In the middle of this site, on a helix of the target, sits an arginine whose positive charge is met by an acidic side chain from the antibody's heavy chain. The target is an AP2 domain-containing protein from Oxalobacteraceae, and the sequence below may be only one domain of it. The binder is an antibody Fv, a VH paired with a VL.

Target: MPIKYVGCYEIDYTAERLRGCGSWGAYVAIFTQSPNPMHRYNVTSKQRVRADQLFATEAEAQEQAADAAQSLVASRQRKYSTGA

Starting binder: VH: EVQLVESGGGLVQPGGSLRLSCAASGFSIYDDFIHWVRQAPGKGLEWLGEILQKVATTDYADSVKGRFTISADTSKNTAYLQMNSLRAEDTAVYYCARLLGWDSTGPDYYWGQGTLVTVSS VL: DIQMTQSPSSLSASVGDRVTITCRASQDINNYLAWYQQKPGKAPKLLIYSASSLQSGVPSRFSGSGSGTDFTLTISSLQPEDFATYYCQQVLNGRLTFGQGTKVEIK

Predicted starting complex, target first:
């Protein structure tokens, strides 16, 4: 149930034990914040992040999930030049 | 300027495999979501999946999950679509794209030119 | 997954006509909707983002409206270059699903 806020987004981050190896995976789900609670939209369903890594502890996986979520939000919010 | 160029399309038999490439220039694929979208002849657009290499995360449409794999090689600034167990209904033009995200402040978008995959006996 | 349903599948219209295309989402997507134009042999071109914001370089005869589940693309006075297929796309989440398309043909 760890929750973190990045700008207008709520990050639900967690660690889950991986089958077959006893290590931990990092997972995130992302929602919008709204003054109207009926407008809390799920913008990223729970998915694995840092999937190229295995974590020895739950705490390490949770920390990496929180860090990865900041990068994910930044990549979704990236402003780009309209070019020329 | 931003460009995306698909390659690797061609004729393949049912049950076969094919790997498509999406070479990017003008930006780093490490920091951006790259999407794959296909369009069967005379049909609409179908989103297939995405990758963000910086976060090491992928997602897939249910229609291709388990058969298709998206990967990237940051050193070559290239994304890949590995297609296995191909079927006739996978015949389409395949696009890679840098598409809209959640932010509505004037997003850029870019599509490649597409590469044709034909699955036929 | 969020399903996007467009109506109509096709329509015929004359130059100068007002054209309206609708798109319905299977769940509330707020204003996270884009409209694209596609001509044969070309990649899609973005027209509208955030349901109603006009992309740079797109003529002002194009407009979008709606929020929640029901959205509309309007062409106020159809021009010869507007004969194309139009798609809506939800952009609420990363699974960027498209409507099935609406083909606009010359009458």
């Amino acid at each position: 149930m760890p929750i973190k806020y990045v700008g207008c987004y709520e990050i639900d981050y967690t660690a889950e034990r991986l089958r077959g190896c006893g290590s931990w995976g990092a997972y995130v789900a992302i929602f919008t914040q709204s003054p109207n609670p009926m407008h809390r939209y799920n913008v990223t369903s729970k998915q694995r992040v840092r999937a190229d890594q295995l974590f020895a502890t739950e705490a390490e996986a949770q920390e990496q999930a929180a860090d990865a979520a900041q990068s994910l939000v930044a990549s979704r919010q990236r402003k780009y030049s309209t070019g020329a | 300027e931003v460009q995306l160029v698909e390659s690797g399309g061609g004729l393949v038999q049912p049950g076969g495999s094919l790997r498509l490439s999406c070479a990017a220039s003008g930006f780093s694929i490490y920091d951006d979501f790259i999407h794959w979208v296909r369009q069967a002849p005379g049909k609409g657009l179908e989103w297939l999946g995405e990758i963000l290499q910086k976060v090491a995360t992928t997602d897939y449409a249910d229609s291709v999950k388990g058969r298709f794999t998206i990967s990237a090689d940051t050193s070559k600034n290239t994304a890949y679509l590995q297609m296995n167990s191909l079927r006739a209904e996978d015949t389409a033009v395949y696009y890679c794209a840098r598409l809209l995200g959640w932010d509505s402040t004037g997003p850029d978008y870019y599509w490649g030119q597409g590469t044709l995959v034909t699955v036929s006996s | 997954d969020i399903q996007m349903t467009q109506s109509p599948s096709s329509l015929s219209a004359s130059v100068g006509d007002r054209v309206t295309i609708t798109c319905r989402a299977s769940q509330d997507i707020n204003n996270y909707l884009a409209w694209y134009q596609q001509k044969p042999g070309k990649a899609p071109k973005l027209l509208i983002y955030s349901a109603s914001s006009l992309q740079s370089g797109v003529p002002s005869r194009f407009s979008g409206s709606g929020s929640g589940t029901d959205f509309t693309l309007t062409i106020s006075s159809l021009q010869p270059e507007d004969f194309a297929t139009y798609y809506c796309q939800q952009v609420l989440n990363g699974r960027l699903t498209f409507g099935q398309g609406t083909k606009v043909e010359i009458k």

Each chain is numbered sequentially from its first residue, not by an antibody scheme. Binder residues carry a VH or VL label, and the target's residues are named as such. Every structure and every effect described here was computed by a prediction model, and none has been confirmed by experiment.

In the starting model, the central arginine is the target's Arg76, and VH Glu50 forms a salt bridge with it. VH Asp32 does the same with the target's Arg78 and also reaches its Tyr80. VH Val55 lies against the target's helix at Ala68, Ser71 and Leu72, while VH Trp102 covers its Tyr9, Val43, Val73 and Arg76. The VL sits over the target's strand residues Tyr41 and Val43.

## Mutant 1: VL Gly94Ser

The first swap was VL Gly94Ser, in CDR-L3. The glycine made only marginal contact with the target's Val43 and Arg76. Introduced into the binder, VL Gly94Ser gave a predicted affinity that was improved, and the mutant became the current lead. In the model, the serine's backbone hydrogen-bonded with that of the target's Val43, and its side chain bonded to the Val43 backbone and to Thr44. Next door, VL Asn93 gained hydrogen bonds to the target's Asn42, though it and VL Leu92 lost their packing on Val43. The likely reason is that serine brings a hydroxyl to a polar strand edge, where glycine has no side chain to offer.

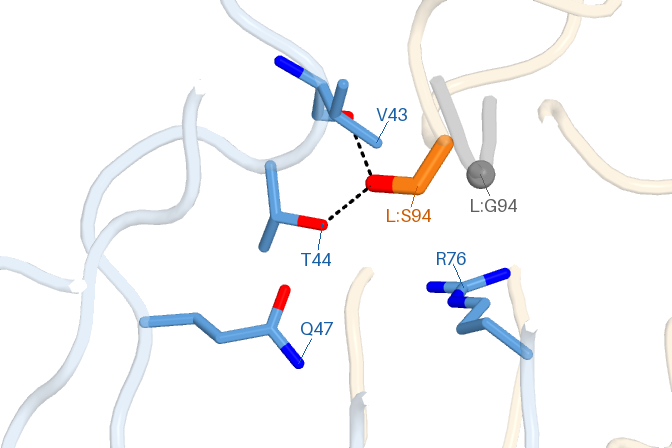
VL Gly94Ser beside the target's Val43, Thr44, Gln47 and Arg76, with the old side chain in gray, the new one in orange and the target's residues in blue. In every panel, a dashed line is a polar contact in that particular model; some don't hold up in repeat predictions, and the text doesn't count them.

## Mutant 2: VH Arg98Leu

VH Arg98, in CDR-H3, lay against the target's Tyr80, and here it was swapped for leucine. With Arg98Leu present, the binder's hold on the target was predicted to stay about the same, so the current lead kept its arginine. Leu98 still covered Tyr80. Around it, VH Asp32 gained a hydrogen bond to Tyr80 and VH Leu100 settled on the target's Arg78, while VH Trp102 lost its contact with Tyr9. Either side chain can apparently cover the tyrosine, which suggests that the positive charge was not essential here.

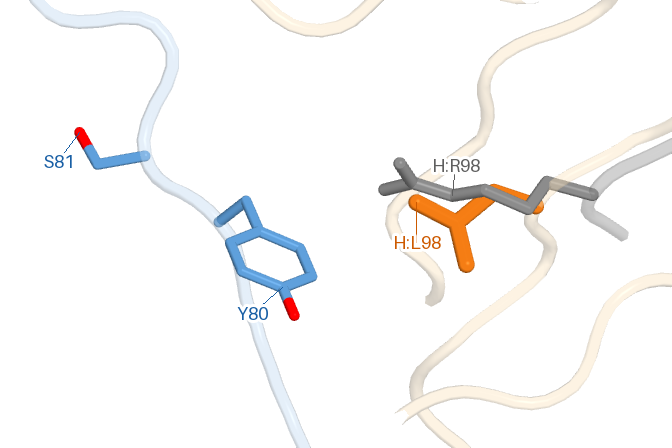
VH Arg98Leu beside the target's Tyr80 and Ser81.

## Mutant 3: VH Glu50Lys

VH Glu50, in CDR-H2, held the salt bridge with the target's Arg76, and this swap put a lysine in its place. Annotation for Glu50Lys: probably a far worse binder. The current lead was unchanged. The model could not place this mutant on the target with any confidence, so there are no new contacts to read. The plausible cause is charge: lysine sets a positive group against a positive arginine, turning attraction into repulsion.

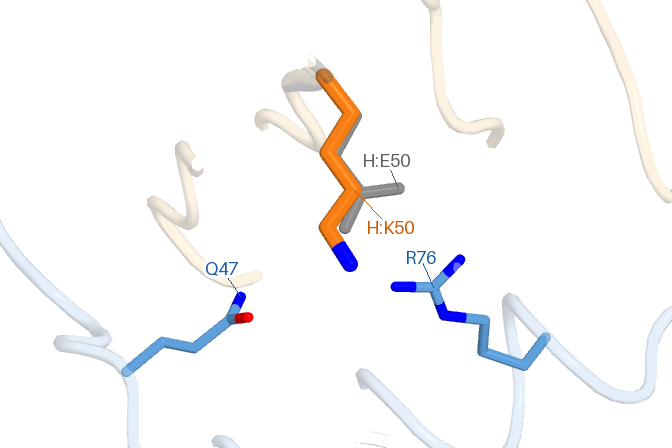
VH Glu50Lys, laid onto the earlier design's pose, beside the target's Gln47 and Arg76.

## Mutant 4: three VH swaps and one in VL

This mutant combined VH Arg98Leu + Asp103Ala + Gly106Arg with VL Asn93Tyr. In the current lead, VH Arg98 covered the target's Tyr80, VH Asp103 hydrogen-bonded to its Tyr9 and Gln77, VH Gly106 had no lasting contact, and VL Asn93 hydrogen-bonded to its Asn42. Introduced together, the four swaps gave a predicted affinity that was improved, and all four were carried into the new lead.

VH Leu98 kept Tyr80 covered, VH Ala103 made little contact, and the backbone of VH Arg106 hydrogen-bonded to the target's Lys79. VL Tyr93 lay over Asn42 and Val43. The broader aromatic surface of that tyrosine may have helped, but the swaps were never separated, so none can take the credit.

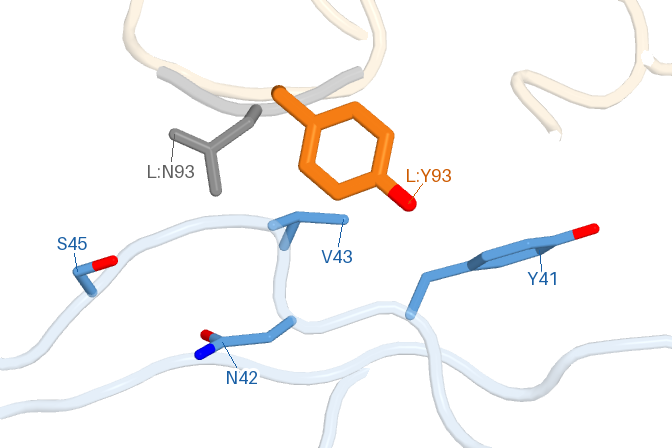
VL Asn93Tyr beside the target's Tyr41, Asn42, Val43 and Ser45.

## Mutant 5: VH Val55Met

VH Val55, in CDR-H2, packed against the target's Ala68, Ser71 and Leu72 and shared a backbone hydrogen bond with its Arg50. The swap was to methionine. With Val55Met present, the binder's hold on the target was predicted to loosen, and the current lead stayed in place. Met55 kept the backbone bond and its contact with Ala68 and Ser71 but lost Leu72. Elsewhere, VL Ser94 lost a hydrogen bond to the target's Arg76. Methionine is longer and more flexible than valine, and probably fits this small patch of helix less neatly.

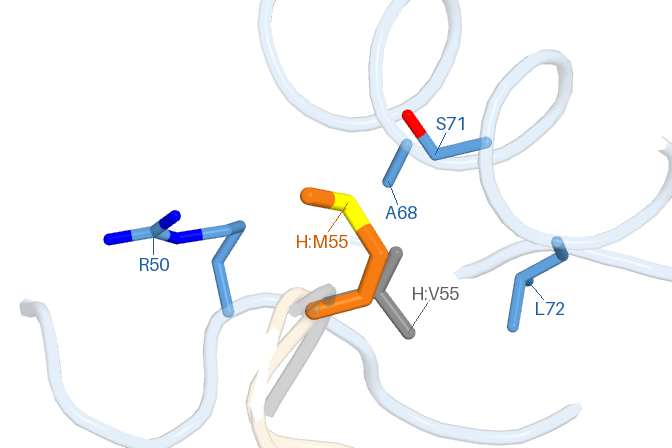
VH Val55Met beside the target's Arg50, Ala68, Ser71 and Leu72.

## Mutant 6: VH Glu50Gln + Tyr110Leu

VH Glu50 was again paired with the target's Arg76, and VH Tyr110, in CDR-H3, rested on its Thr82. Annotation for Glu50Gln + Tyr110Leu: probably a far worse binder, and the current lead did not change. Neither new side chain kept a steady contact. VH Phe33 also came away from the target's Ser75, and VL Leu92 from its Val43. Glutamine is close to glutamate in size but carries no charge, so the lost salt bridge is a likely contributor. The share due to Tyr110Leu cannot be told.

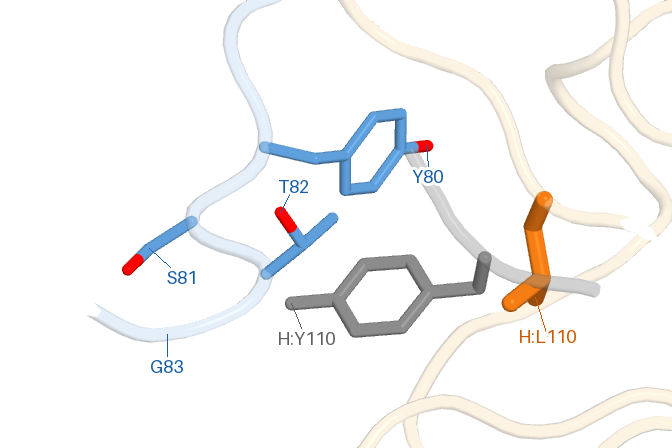
VH Tyr110Leu beside the target's Tyr80, Ser81, Thr82 and Gly83.

## Mutant 7: VH Asp32Val + Glu50Asp

VH Asp32, in CDR-H1, formed a salt bridge with the target's Arg78 and packed on its Tyr80, while VH Glu50 held Arg76. Introduced into the binder, Asp32Val + Glu50Asp gave a predicted affinity that was compromised, and the current lead was kept. The shorter Asp50 still formed its salt bridge with Arg76. Val32 touched Arg78 but no longer Tyr80, and the neighboring VH Asp31 took up a salt bridge with Arg78. Valine cannot answer an arginine's charge, which may explain part of the loss.

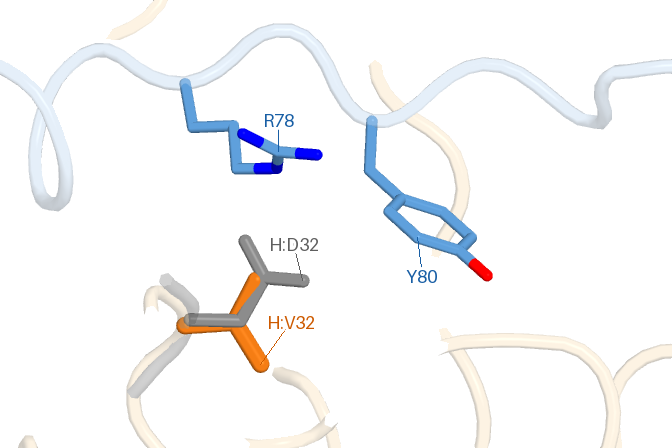
VH Asp32Val beside the target's Arg78 and Tyr80.

## Mutant 8: three VH swaps and one in VL

Here VH Leu52Tyr + Gly101Ser + Asp108Glu was joined by VL Tyr32Val. VH Leu52 packed on the target's Ser75. VH Gly101 and VL Tyr32 were at the margin, near its Arg76 and Tyr9. VH Asp108 packed along Tyr80, Ser81 and Thr82 and hydrogen-bonded to the Thr82 backbone. With all four present, the binder's hold on the target was predicted to loosen greatly, and the lead stood.

Yet VH Tyr52 gained contacts with the target's Ser71 and Leu72, and VH Ser101 hydrogen-bonded to the Arg76 backbone. VH Glu108 kept Tyr80 but gave up Ser81 and Thr82. The contacts do not account for so large a drop.

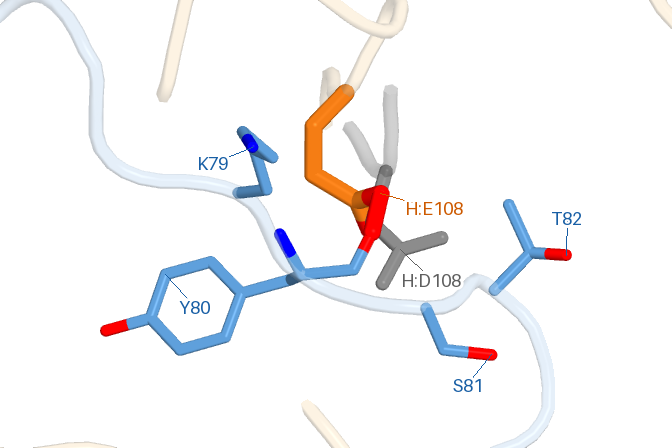
VH Asp108Glu beside the target's Lys79, Tyr80, Ser81 and Thr82.

## Mutant 9: VH Thr57Trp + Tyr110Arg

VH Thr57, in CDR-H2, hydrogen-bonded to the target's Gln47 and to the backbone of its Arg48, and packed on Val49. VH Tyr110 rested on Thr82. Annotation for Thr57Trp + Tyr110Arg: probably a worse binder, with the current lead retained. Trp57 spread over the target's Thr44, Gln47, Val49 and Leu72 but made neither of the old hydrogen bonds, and Arg110 found no steady partner. Nearby, VH Lys54 and VH Ala56 lost their backbone bonds to Arg50 and Ala51. So large a side chain may have pushed the loop out of place, though the two swaps were not tested apart.

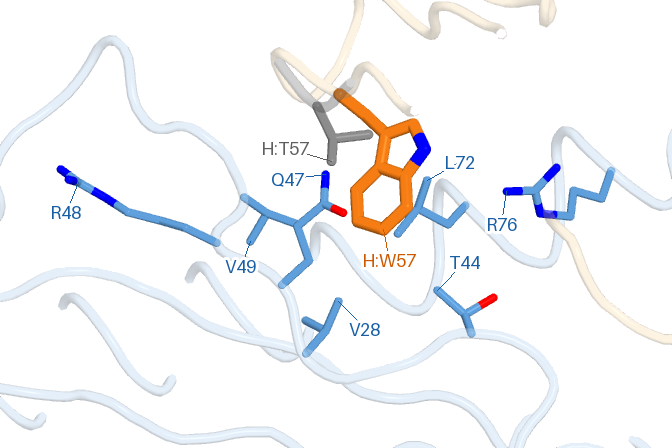
VH Thr57Trp beside the target's Val28, Thr44, Gln47, Arg48, Val49, Leu72 and Arg76.

## Mutant 10: VH Lys54Leu + Thr105Trp

The backbone of VH Lys54 hydrogen-bonded to the target's Arg50, and its side chain lay on Ser71. VH Thr105, in CDR-H3, only grazed Lys79. Introduced into the binder, Lys54Leu + Thr105Trp gave a predicted affinity that was compromised, and the current lead remained. Leu54 reproduced both of lysine's contacts, and Trp105 packed on Lys79, but VH Leu98 lost its hold on Tyr80. That loss may matter, though the contacts leave most of the result unexplained.

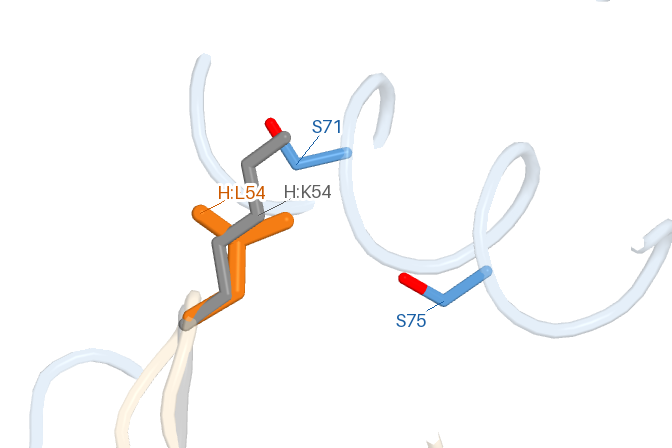
VH Lys54Leu beside the target's Ser71 and Ser75.

## Mutant 11: VH Leu98Thr

VH Leu98, carried in the current lead since the fourth mutant, covered the target's Tyr80. This single swap made it threonine. With Leu98Thr present, the binder's hold on the target was predicted to loosen sharply, and the lead kept its leucine. Thr98 still touched Tyr80, and no other contact was seen to change. Threonine is smaller and more polar, so it probably gives the tyrosine ring poorer greasy cover, but the contacts alone do not explain the size of the effect.

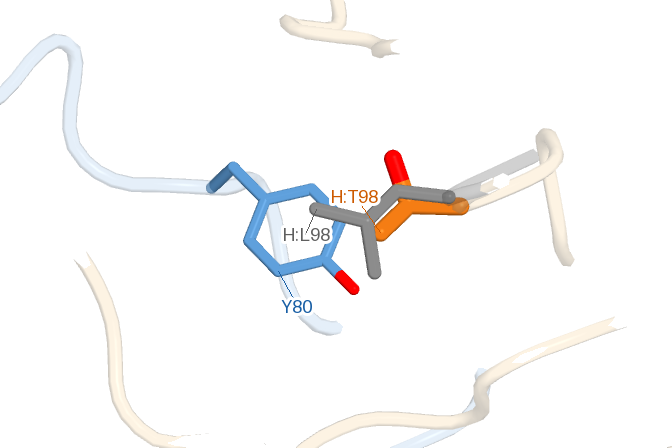
VH Leu98Thr beside the target's Tyr80.

## Mutant 12: two VH and two VL swaps

VH Ala56Ser + Thr57Ser was combined with VL Tyr93Asn + Ser94Gly, the VL pair restoring the starting residues. VH Ala56 packed on the target's Arg50 and Asp52, and VH Thr57 held Gln47, Arg48 and Val49. VL Tyr93 covered Asn42 and Val43, and VL Ser94 hydrogen-bonded to Val43, Thr44 and Arg76. Annotation for the four together: probably a worse binder, so the current lead was unchanged.

VH Ser56 added a hydrogen bond to Asp52, but VH Ser57 kept only Gln47. VL Asn93 kept Val43 alone, and VL Gly94 lost its hydrogen bonds. Loss of the VL serine's hydroxyl fits the first mutant's result, although the other three swaps may have contributed.

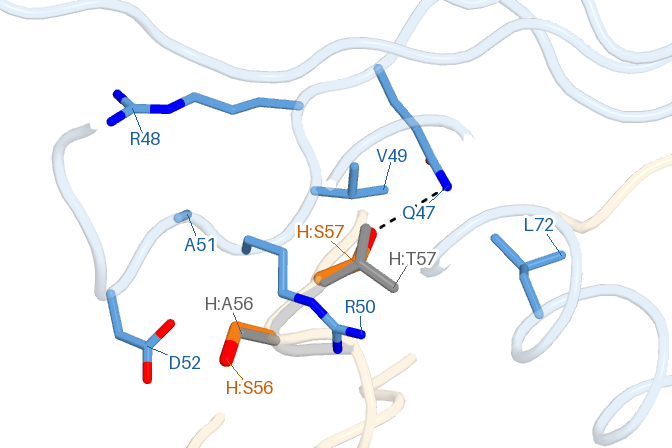
VH Ala56Ser and Thr57Ser beside the target's Gln47, Arg48, Val49, Arg50, Ala51, Asp52 and Leu72.

## Mutant 13: VH Asp32Ser + Glu50Ala

Both acids were replaced at once: VH Asp32, bound to the target's Arg78 and Tyr80, and VH Glu50, bound to its Arg76. Introduced into the binder, Asp32Ser + Glu50Ala gave a predicted affinity that was badly compromised, and the current lead held its place. No trustworthy placement emerged, so new contacts cannot be described. The simplest inference is that two target arginines lost their negative partners together.

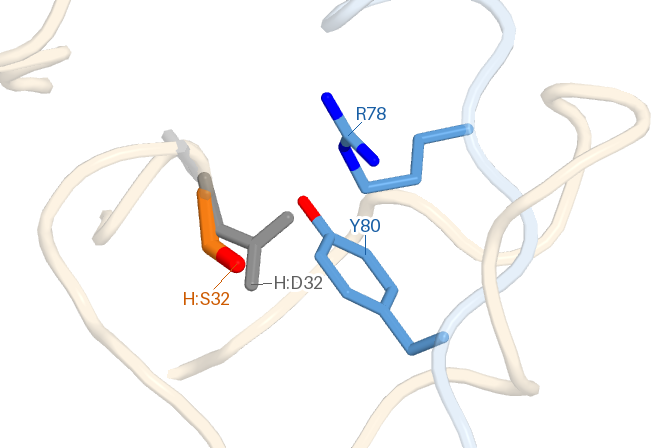
VH Asp32Ser, laid onto the earlier design's pose, beside the target's Arg78 and Tyr80.

## Mutant 14: three VH swaps and one in VL

VH Asp59Val + Leu98Ser + Asp108Val was tested with VL Tyr93Asn. VH Asp59 was marginal, near the target's Gln47. VH Leu98 and VH Asp108 both packed on Tyr80, with Asp108 also reaching Ser81 and Thr82, and VL Tyr93 lay on Asn42 and Val43. With these swaps present, the binder's hold on the target was predicted to loosen drastically, and the lead stayed. The model again gave no reliable pose. Small, polar serine at VH 98 would cover Tyr80 poorly, much as threonine might, but the four effects cannot be divided.

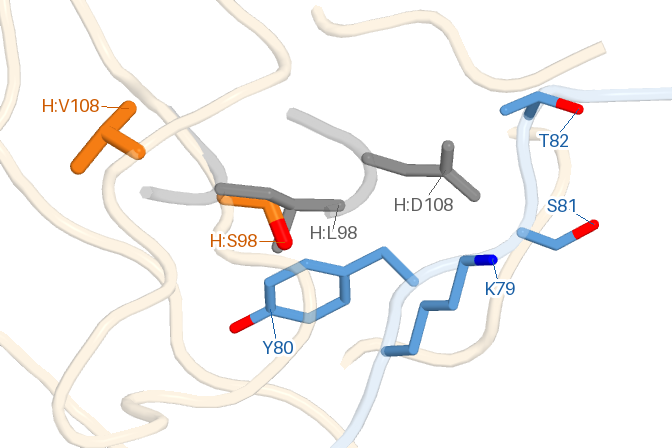
VH Asp108Val and Leu98Ser, laid onto the earlier design's pose, beside the target's Lys79, Tyr80, Ser81 and Thr82.

## Mutant 15: VH Ile29Val + Pro107Asp

VH Ile29, in CDR-H1, had no steady contact with the target, and VH Pro107, in CDR-H3, only skimmed its Lys79. Annotation for Ile29Val + Pro107Asp: probably a better binder, and both swaps entered the new lead. Neither new residue made a steady contact of its own. Instead, VH Trp102 gained a hydrogen bond to the target's Thr44 and packing on Leu72, and VH Ala103 settled on Arg76. VH Trp102 gave up a backbone bond to Arg76, and VL Tyr93 left Val43. Any benefit therefore looks indirect, perhaps through the shape of the loops, and the contacts do not say which swap mattered.

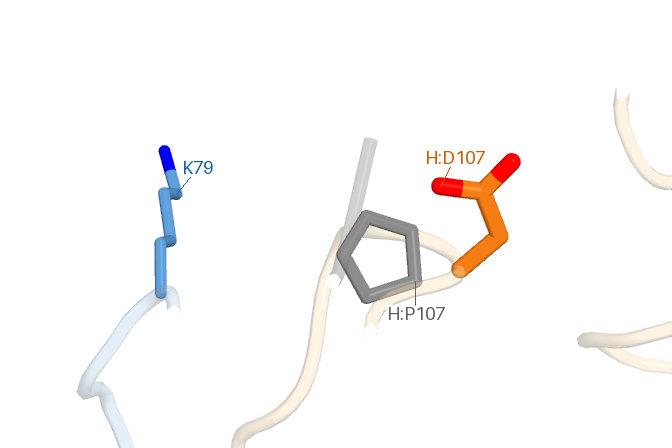
VH Pro107Asp beside the target's Lys79.

## Mutant 16: VH Asp32Tyr + Tyr110Gln

VH Asp32 held the target's Arg78 by a salt bridge and packed on Tyr80, which VH Tyr110 also covered. Introduced into the binder, Asp32Tyr + Tyr110Gln gave a predicted affinity that was severely compromised, and the current lead was retained. Tyr32 still packed on Arg78 and Tyr80 but had no charge to offer, and Gln110 made no steady contact. VH Trp102 lost Thr44 and Leu72. The missing salt bridge is a likely factor, with the loss of VH Tyr110 as a possible second.

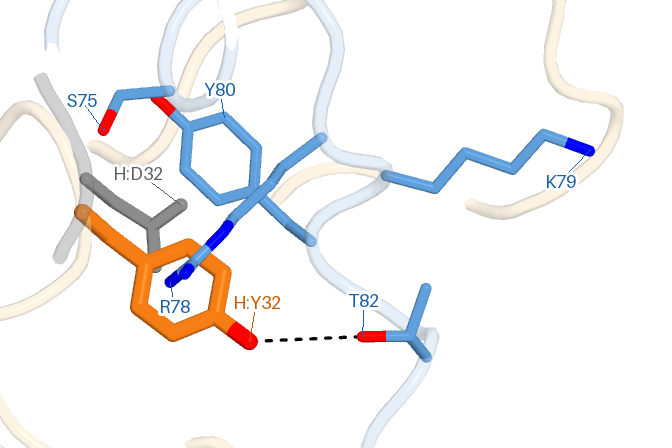
VH Asp32Tyr beside the target's Ser75, Arg78, Lys79, Tyr80 and Thr82.

## What this target wants from a binder

The final lead, predicted to bind far better than the start, carries VH Ile29Val + Arg98Leu + Asp103Ala + Gly106Arg + Pro107Asp and VL Asn93Tyr + Gly94Ser.

Final binder: VH: EVQLVESGGGLVQPGGSLRLSCAASGFSVYDDFIHWVRQAPGKGLEWLGEILQKVATTDYADSVKGRFTISADTSKNTAYLQMNSLRAEDTAVYYCALLLGWASTRDDYYWGQGTLVTVSS VL: DIQMTQSPSSLSASVGDRVTITCRASQDINNYLAWYQQKPGKAPKLLIYSASSLQSGVPSRFSGSGSGTDFTLTISSLQPEDFATYYCQQVLYSRLTFGQGTKVEIK

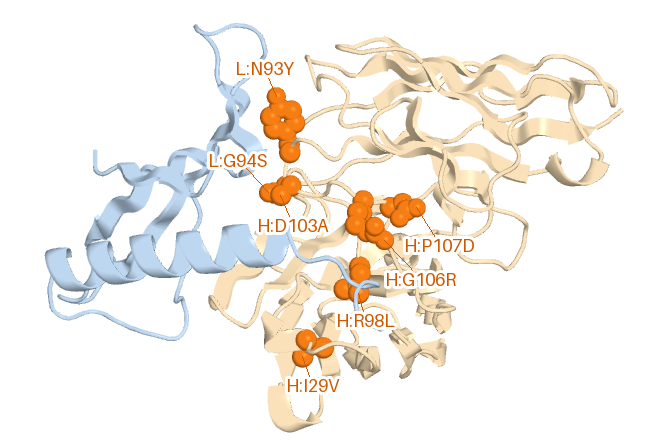
The whole final complex, with the target in pale blue, the binder in pale orange and the side chains that differ from the start as orange spheres.

The predictions favor acids opposite the target's arginines. At VH 50, facing Arg76, lysine alone was strongly disfavored, and mutants with glutamine or alanine there also fell far. Aspartate kept the salt bridge, but in a weaker pair. At VH 32, facing Arg78 and Tyr80, valine, serine and tyrosine all appeared in losing mutants, though never alone, so the case for aspartate is good but not isolated.

Against Tyr80, VH 98 seems to want a greasy side chain: leucine matched arginine early on, while threonine alone was much worse. VH Tyr110 is probably worth keeping, since every mutant that replaced it lost, always with a partner swap. On the helix, compact valine at VH 55 was preferred to methionine. VH Thr57 suits the loop at Gln47 to Val49, with the same caution about combined swaps.

Along the strand, VL Ser94 has the clearest support, having improved on glycine by itself. VL Tyr93 came in with a favorable group, so its own value remains open.

What to avoid, then, is positive charge facing Arg76, loss of the acids, and small polar residues over Tyr80. New contacts are also no guarantee: the eighth mutant gained several and was still predicted to be far worse.